Client: A methionine on one of the target's helices lies between the two helices of my minibinder, touched by both. The target is a rhodanese-like domain-containing protein from Bacteroidota, possibly just one domain of it.

The target sequence is: MDSFFKDFGNIINGITHLSPKEAYQLCLKGAILLDVRLEIMASYKSFDVPEYLHCHHQEISNYFDRLPKNRPIIVADAVGLRSKEVVIFLIDNGFTIIANLAGGITDWEKDGLPMVVDNKQRLTGSCMCQLRAWGKKSN

The starting binder is: NRIERRLERIYRRVYDRITRRFIRIYRRVNREIERNFGGEEAEELKKKARKKLLKQSYGLISIAYDIYKDLLKAFN

Backbone model:
Amino acid sequence: MDSFFKDFGNIINGITHLSPKEAYQLCLKGAILLDVRLEIMASYKSFDVPEYLHCHHQEISNYFDRLPKNRPIIVADAVGLRSKEVVIFLIDNGFTIIANLAGGITDWEKDGLPMVVDNKQRLTGSCMCQLRAWGKKSN
Amino acid sequence: NRIERRLERIYRRVYDRITRRFIRIYRRVNREIERNFGGEEAEELKKKARKKLLKQSYGLISIAYDIYKDLLKAFN
Repeated sequence: MDSFFKDFGNIINGITHLSPKEAYQLCLKGAILLDVRLEIMASYKSFDVPEYLHCHHQEISNYFDRLPKNRPIIVADAVGLRSKEVVIFLIDNGFTIIANLAGGITDWEKDGLPMVVDNKQRLTGSCMCQLRAWGKKSN
Repeated sequence: NRIERRLERIYRRVYDRITRRFIRIYRRVNREIERNFGGEEAEELKKKARKKLLKQSYGLISIAYDIYKDLLKAFN
């Protein structure tokens, strides 16, 4: 329960759920958007935000220790359901500045928020999980 | 509640099946393009096929999500 997400979103069962408009504003203020969709879906359409990371939800348990625990993180997927499960997992593993994107990229697009289309440059390497590569860069 | 958790599980399974089917079709189409075309022409055709398949997959995911939301309302 850090102050970064205070007064934003709805808290349901201990999880902060942000509207797309709230999430976008908080990304502009320094939150990392963690996109947990399948890589090829993310490469077709994704979020146009200053700090974007991709790691498929099935890979999160293998690489979550490479996420910065001292940064605010907003987890997003297609519609906000799989990302909610990732938020729960990360909370259970010591993340305290974390929120879910309600409605995922689907509602983000319906709200007219900035999108990146067909941008393979954000997704690097053959692994398709930026967390796999990020930990090596930070070392 | 129990019904909401079950509906979430069902939606996640549908989403996973859509994405797995997309990957299978995408790989098959890429193989056929590589068999019949080369160089820059093959790469351009693969880009077009990828974009069309992704557009269709996005549409199916959105429809499934809308159905899931409607079912939640019906049981709450």

Consultant: Every structure and outcome we discuss is computed, and none is a laboratory measurement. That methionine is target Met41, which forms a largely nonpolar patch with Leu38, Ile40 and Tyr44. A second target patch includes Ala78, Val79 and Leu81, bordered by the charged Arg82, Lys84 and Glu85. All substitutions are in the binder, each variant being built on the current lead and compared with it.

Client: What happens with Tyr15Gly and Asp66Asn?

Consultant: The pair is predicted to be neutral, so the starting design stays. Gly15 loses the tyrosine's contact with target Ala78, and Asn66 gives up the salt bridge to target Lys110. Binder Tyr11 also leaves target Val79 and Leu81, while binder Arg12 reaches that leucine. The contacts do not explain why these losses cost so little.

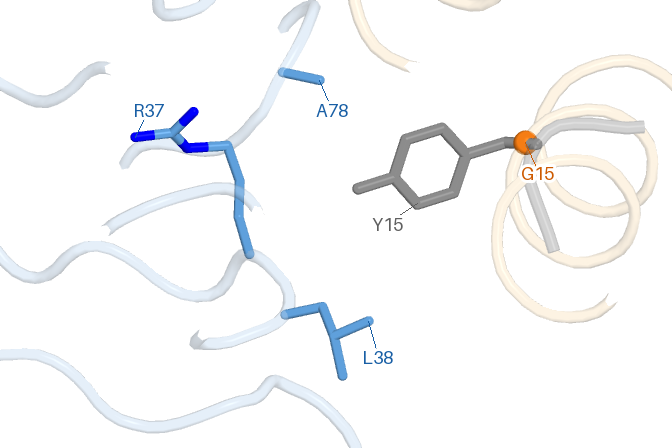
Tyr15Gly near target Arg37, Leu38 and Ala78, with the old side chain gray, the new one orange and target residues blue. Only one of the repeated predictions is pictured each time, with dashes for its possible hydrogen bonds; the text goes by what most predictions agree on, which may be fewer bonds.

Client: And Arg12Leu, in the first helix?

Consultant: It is predicted to be beneficial, and this variant becomes the current lead. Arg12 lies against target Arg82, putting positive charges together. Leucine keeps that contact without the charge and also meets target Leu81, so the gain probably combines less repulsion with better nonpolar packing. Elsewhere, binder Tyr58 gains a hydrogen bond to the backbone of target Met41.

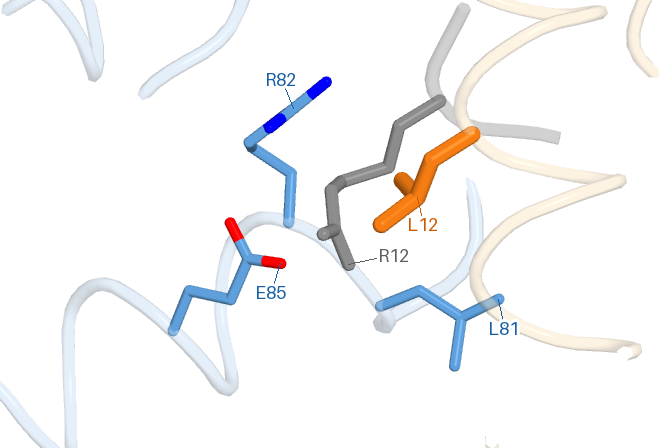
Arg12Leu beside target Leu81, Arg82 and Glu85.

Client: What about Glu8Phe, one helical turn away?

Consultant: That variant is predicted to bind far worse and is dropped. Glu8 rests against target Leu81 and forms a salt bridge with target Lys84. With phenylalanine, the binder cannot be placed reliably, so there are no new contacts to read. Losing the charge pair or adding a bulky ring could be responsible.

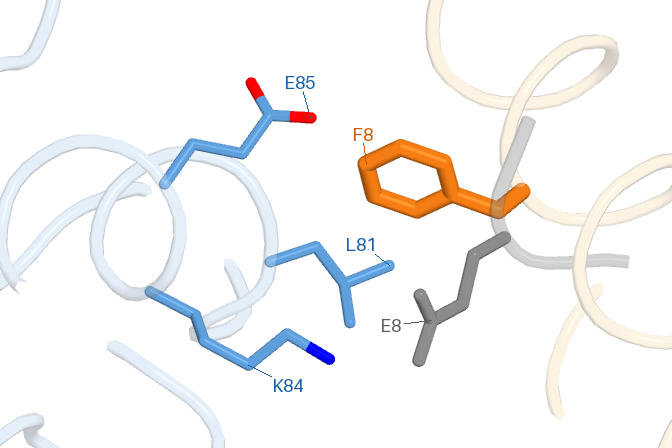
Glu8Phe with target Leu81, Lys84 and Glu85.

Client: How do Glu8Met, Phe22His and Tyr26Arg fare together?

Consultant: The modelled interface deteriorates sharply, and the current lead stands. Again the binder's position is uncertain. The substitutions remove the acid facing target Lys84 and put more polar groups where Phe22 covers target Ile40 and Met41 and Tyr26 touches that same isoleucine. Any of them might contribute.

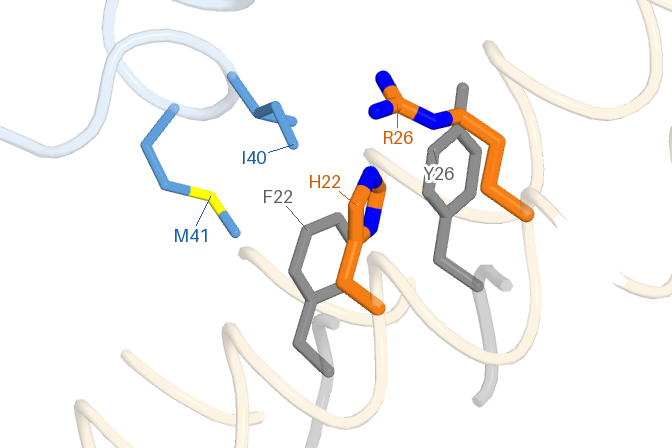
Phe22His and Tyr26Arg near target Ile40 and Met41.

Client: What do Arg6Ile and Glu8Asp do?

Consultant: They are predicted to improve binding, and both are carried forward. Position 6 has no lasting contact with the target either way. The shorter Asp8 keeps the salt bridge to target Lys84 but lets go of target Leu81, and binder Phe22 loses target Met41. This suggests charge matters more than reach at position 8, although neither substitution can be credited alone.

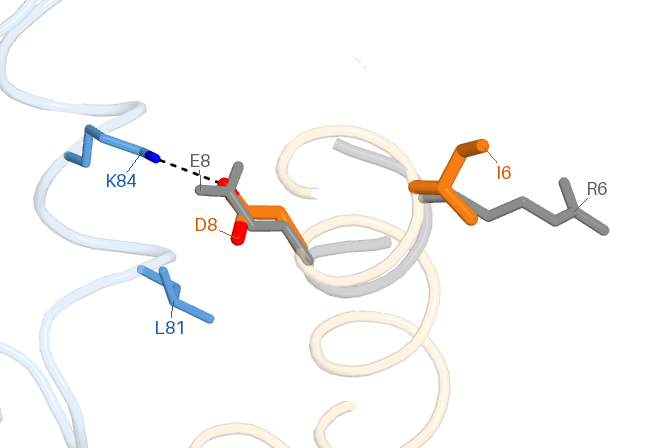
Glu8Asp and Arg6Ile, shown with target Leu81 and Lys84.

Client: Then Asp8Gln with Tyr65Met?

Consultant: This pair is predicted to be strongly deleterious and is set aside. Gln8 touches target Leu81 but has no charge to pair with target Lys84. Met65 preserves the tyrosine's contacts with target Val79 and Thr106, yet loses its hydrogen bond to target Asp107. Packing apparently cannot replace one or both of these polar links.

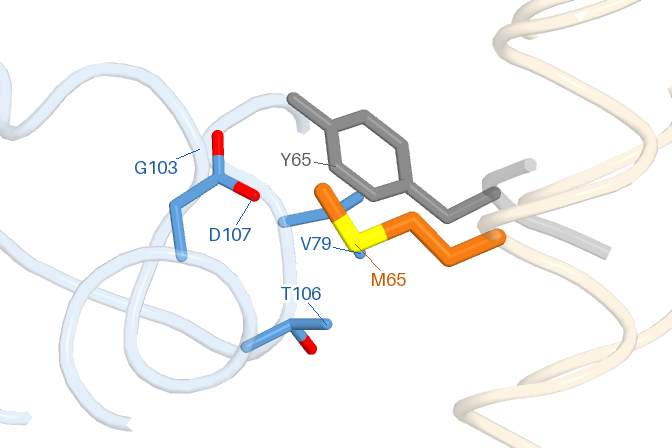
Tyr65Met among target Val79, Gly103, Thr106 and Asp107.

Client: How about Lys55Gln, in the second helix?

Consultant: It is about level by the score, so Lys55 stays. The lysine only grazes target Tyr44, whereas glutamine lies against it and forms a hydrogen bond. The added contact brings no clear advantage, perhaps because an exposed hydrogen bond merely replaces bonds to water.

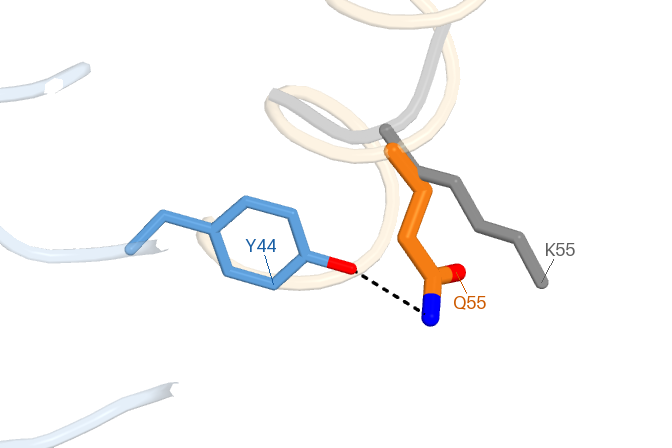
Lys55Gln next to target Tyr44.

Client: What comes of Leu12Arg plus Lys55Leu?

Consultant: The variant is far inferior by the score and is discarded. Leu55 makes fuller contact with target Tyr44. Arg12 finds a salt bridge to target Glu85, but abandons target Leu81 and returns a positive charge beside target Arg82. Since leucine alone outperforms arginine at position 12, that reversal is the likelier cause.

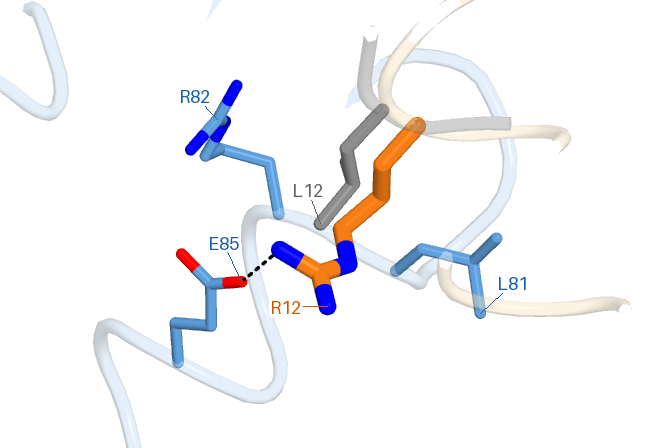
Leu12Arg facing target Leu81, Arg82 and Glu85.

Client: And Tyr26Met together with Tyr65Met?

Consultant: They are predicted to impair binding severely, so both tyrosines remain. Met26 loses the ring's contact with target Ile40. Met65 again touches target Val79 and Thr106 without bonding to target Asp107, and binder Arg50 loses its hydrogen bond to target Ser43. Tyr65Met is common to two large setbacks, which casts suspicion on it, but neither variant isolates it.

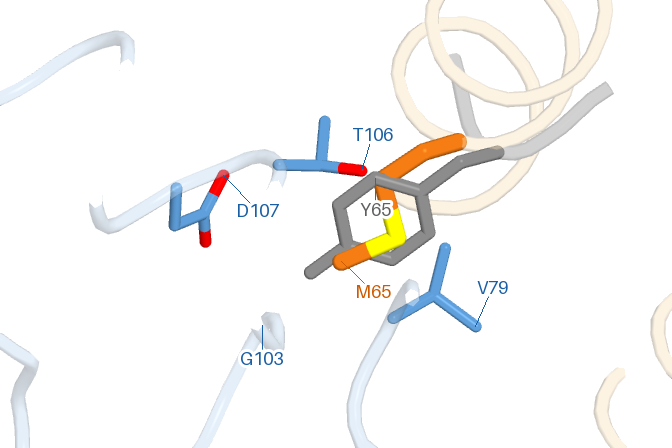
Tyr65Met with target Val79, Gly103, Thr106 and Asp107.

Client: What is the effect of Ile25Thr and Ser57Ala?

Consultant: The modelled interface improves, making this the current lead. Position 25 has no consistent target contact before or after. Ser57 only brushes target Met41, while alanine settles against it. A small nonpolar side chain suits methionine and also favors a helix, a plausible explanation, though Thr25 may contribute too.

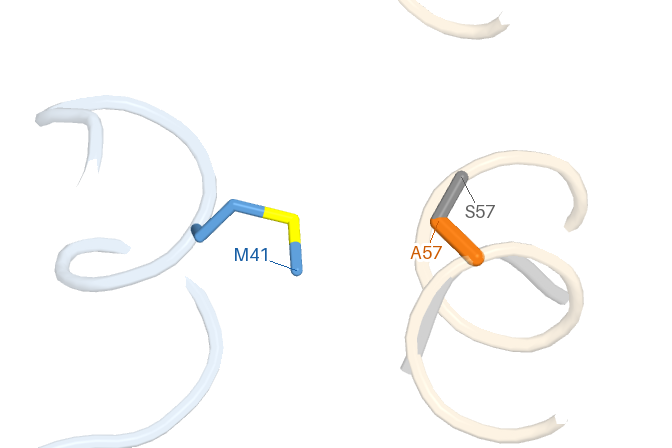
Ser57Ala beside target Met41.

Client: What about Ile23Val, Ser62Leu and Tyr68Phe?

Consultant: That combination is predicted to bind worse and is not kept. The shorter Val23 nearly loses target Leu38. Leu62 meets target Thr106 more fully than serine does, and Phe68 retains target Leu81. Meanwhile binder Tyr58 shifts to target Glu109, giving up hydrogen bonds to target Arg37 and the backbone of target Met41 and Lys45. The thinner packing at 23 or this rearrangement might account for the decline.

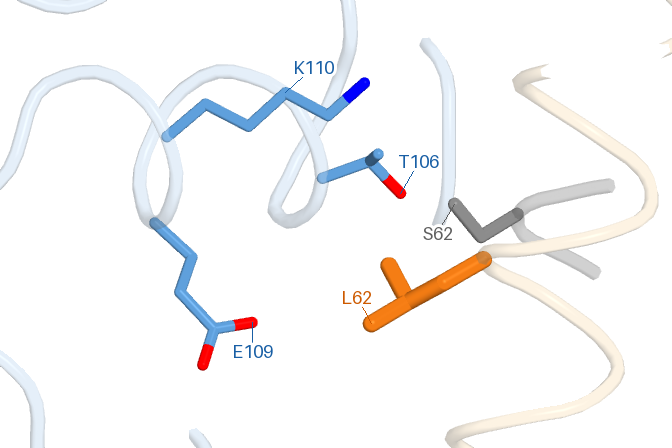
Ser62Leu near target Thr106, Glu109 and Lys110.

Client: How does Leu12Arg do when paired with Leu54Arg?

Consultant: The pair is predicted to be highly deleterious, and both leucines stay. Arg12 again bridges to target Glu85 while sitting close to target Arg82. Leu54 nestles among target Ile40, Met41 and Tyr44; arginine loses the methionine, though it adds hydrogen bonding to target Ser43 and a salt bridge to target Asp118. Binder Tyr58 also leaves target Met41. The new polar links seem a poor exchange for nonpolar contact, but Arg54's share is unclear.

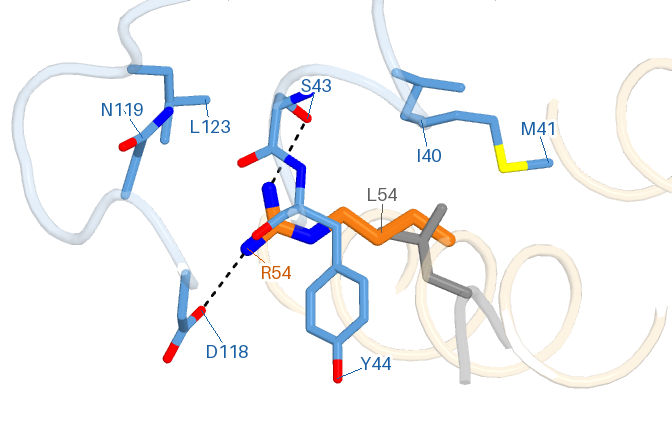
Leu54Arg amid target Ile40, Met41, Ser43, Tyr44 and Asp118.

Client: And Arg50Lys, Lys55Asp and Tyr58Met?

Consultant: This variant is superior by the score and becomes the current lead. Asp55 lies against target Tyr44 and hydrogen-bonds to it, where lysine scarcely reaches. Lys50 keeps target Ile40 but loses the arginine's links to target Ser43 and Asp118. Met58 holds target Tyr44 and Lys45 while shedding the tyrosine's hydrogen bonds and its contact with target Met41. Glutamine at 55 makes similar contacts to no effect, so the contacts leave this gain largely unexplained.

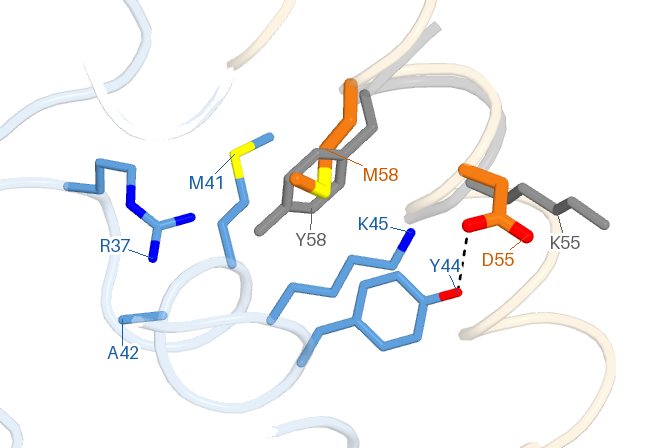
Tyr58Met and Lys55Asp with target Arg37, Met41, Tyr44 and Lys45.

Client: What follows from Leu54Asn and Tyr68Val?

Consultant: The modelled interface deteriorates, so neither is adopted. Asn54 still touches target Met41 and Tyr44, but trades packing against target Ile40 for a hydrogen bond to its backbone. Val68 no longer reaches target Leu81. Binder Asp55 and Met58 also stop resting against target Tyr44. Reduced cover of both patches is a reasonable explanation, despite some new contacts from binder Asp8 and Phe22.

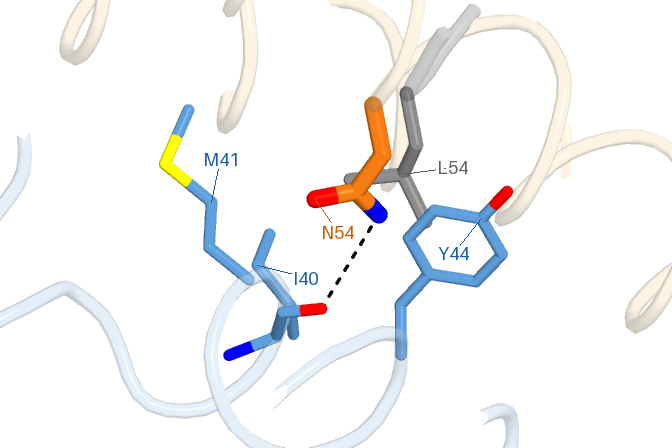
Leu54Asn against target Ile40, Met41 and Tyr44.

Client: What about Tyr15Glu with Arg35Glu?

Consultant: The variant is predicted to bind better and takes over as the current lead. Its contacts do not show why. Glu15 gives up target Ala78 and sits near the like-charged target Asp77, position 35 makes no stable target contact, and binder Thr19 loses target Leu38. Added acids might help the arginine-rich first helix itself, but that is conjecture.

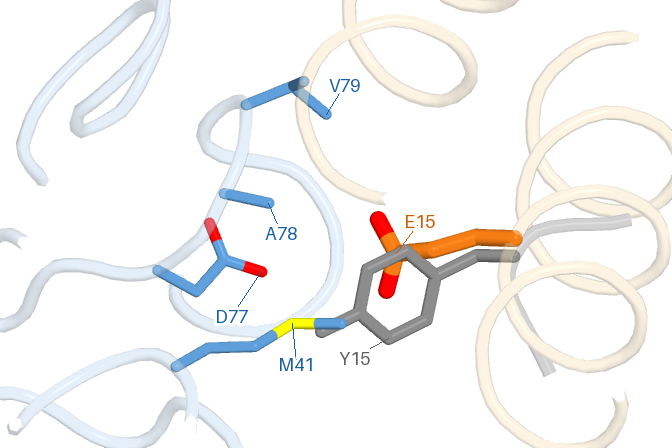
Tyr15Glu near target Met41, Asp77, Ala78 and Val79.

Client: And Lys51Asn alone?

Consultant: It is predicted to be neutral, and Lys51 is retained. Either side chain leans on target Tyr44. Salt bridges appear from binder Lys47 to target Asp118 and from binder Asp55 to target Lys45, but these pairs seem to add little.

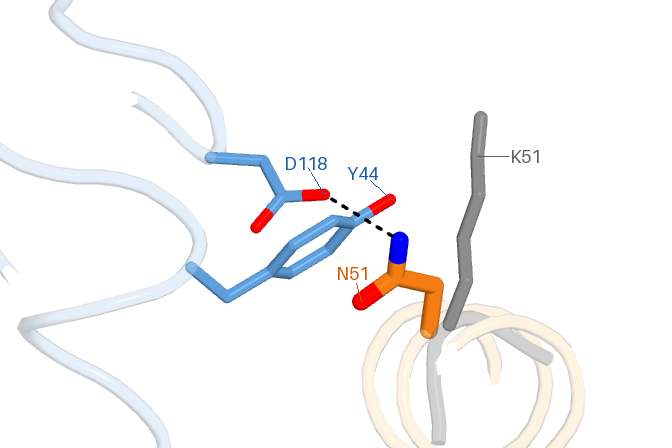
Lys51Asn with target Tyr44 and Asp118.

Client: How do Asp8Glu, Met58Lys and Lys69Gln turn out?

Consultant: They are predicted to impair binding, leaving the current lead in place. Glu8 keeps the bridge to target Lys84 and regains target Leu81, while Gln69 removes a positive charge near target Lys110. Lys58 pairs with target Glu109, but loses the methionine's packing against target Tyr44 and Lys45 and brings like charge to the latter. Binder Tyr65 also loses target Gly103. Position 58 is a plausible cause, though it is not isolated.

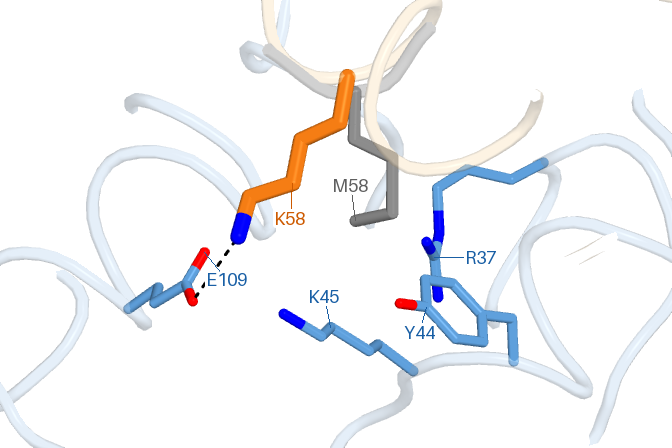
Met58Lys among target Arg37, Tyr44, Lys45 and Glu109.

Client: What do Lys50Trp and Ile61Glu give?

Consultant: A variant that is inferior by the score and is not carried forward. Trp50 keeps target Ile40 and spreads onto target Tyr44 and Asp118. Ile61 sits against target Met41, whereas glutamate only skims that residue and target Ala78 and Val79. A charge in such nonpolar surroundings probably costs more than any benefit from the larger ring.

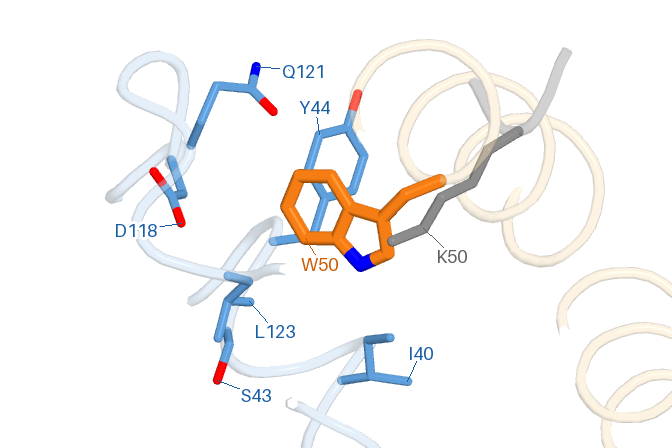
Lys50Trp near target Ile40, Ser43, Tyr44 and Asp118.

Client: Which design comes out best overall?

Consultant: The one carrying Arg6Ile, Glu8Asp, Arg12Leu, Tyr15Glu, Ile25Thr, Arg35Glu, Arg50Lys, Lys55Asp, Ser57Ala and Tyr58Met. It is predicted to bind far better than the start, and its interface is modelled with confidence.

Its sequence is: NRIERILDRIYLRVEDRITRRFIRTYRRVNREIEENFGGEEAEELKKKAKKKLLDQAMGLISIAYDIYKDLLKAFN

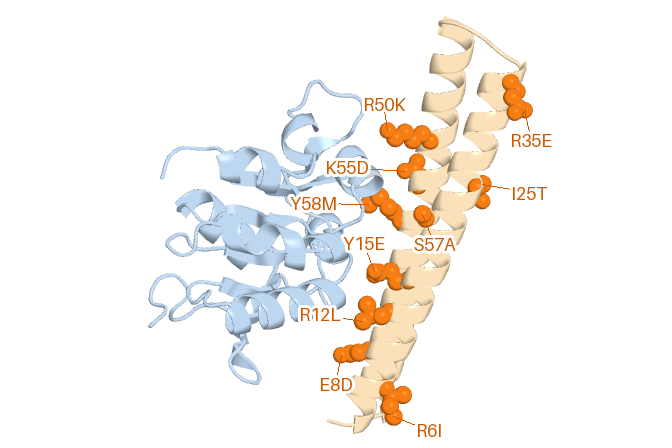
The final complex, with the target pale blue, the binder pale orange and side chains that differ from the start as orange spheres.

Client: So what does this target want from a binder?

Consultant: The predictions favor nonpolar cover on both patches. Around target Leu38, Ile40, Met41 and Tyr44, that means aliphatic binder residues at Ile23, Leu54 and Ile61, a small Ala57, an uncharged Met58, and rings at Phe22 and Tyr26. Around target Val79 and Leu81, it means binder Leu12, the only gain traced to a single substitution, and tyrosines at 11, 65 and 68.

At the edges, the favored design pairs binder Asp8 with target Lys84 and binder Asp16 with target Arg82, while binder Asp55 hydrogen-bonds to target Tyr44. Every variant lacking an acid at 8 is predicted to bind far worse, whereas the bridge from binder Asp66 to target Lys110 appears dispensable.

The predictions argue against arginine at 12 and, less certainly because those substitutions come in groups, against polar or charged residues at 54 and 61, lysine at 58, and losing the rings at 22, 26, 65 or 68. They give little reward for an extra hydrogen bond or salt bridge when nonpolar contact is sacrificed along with it.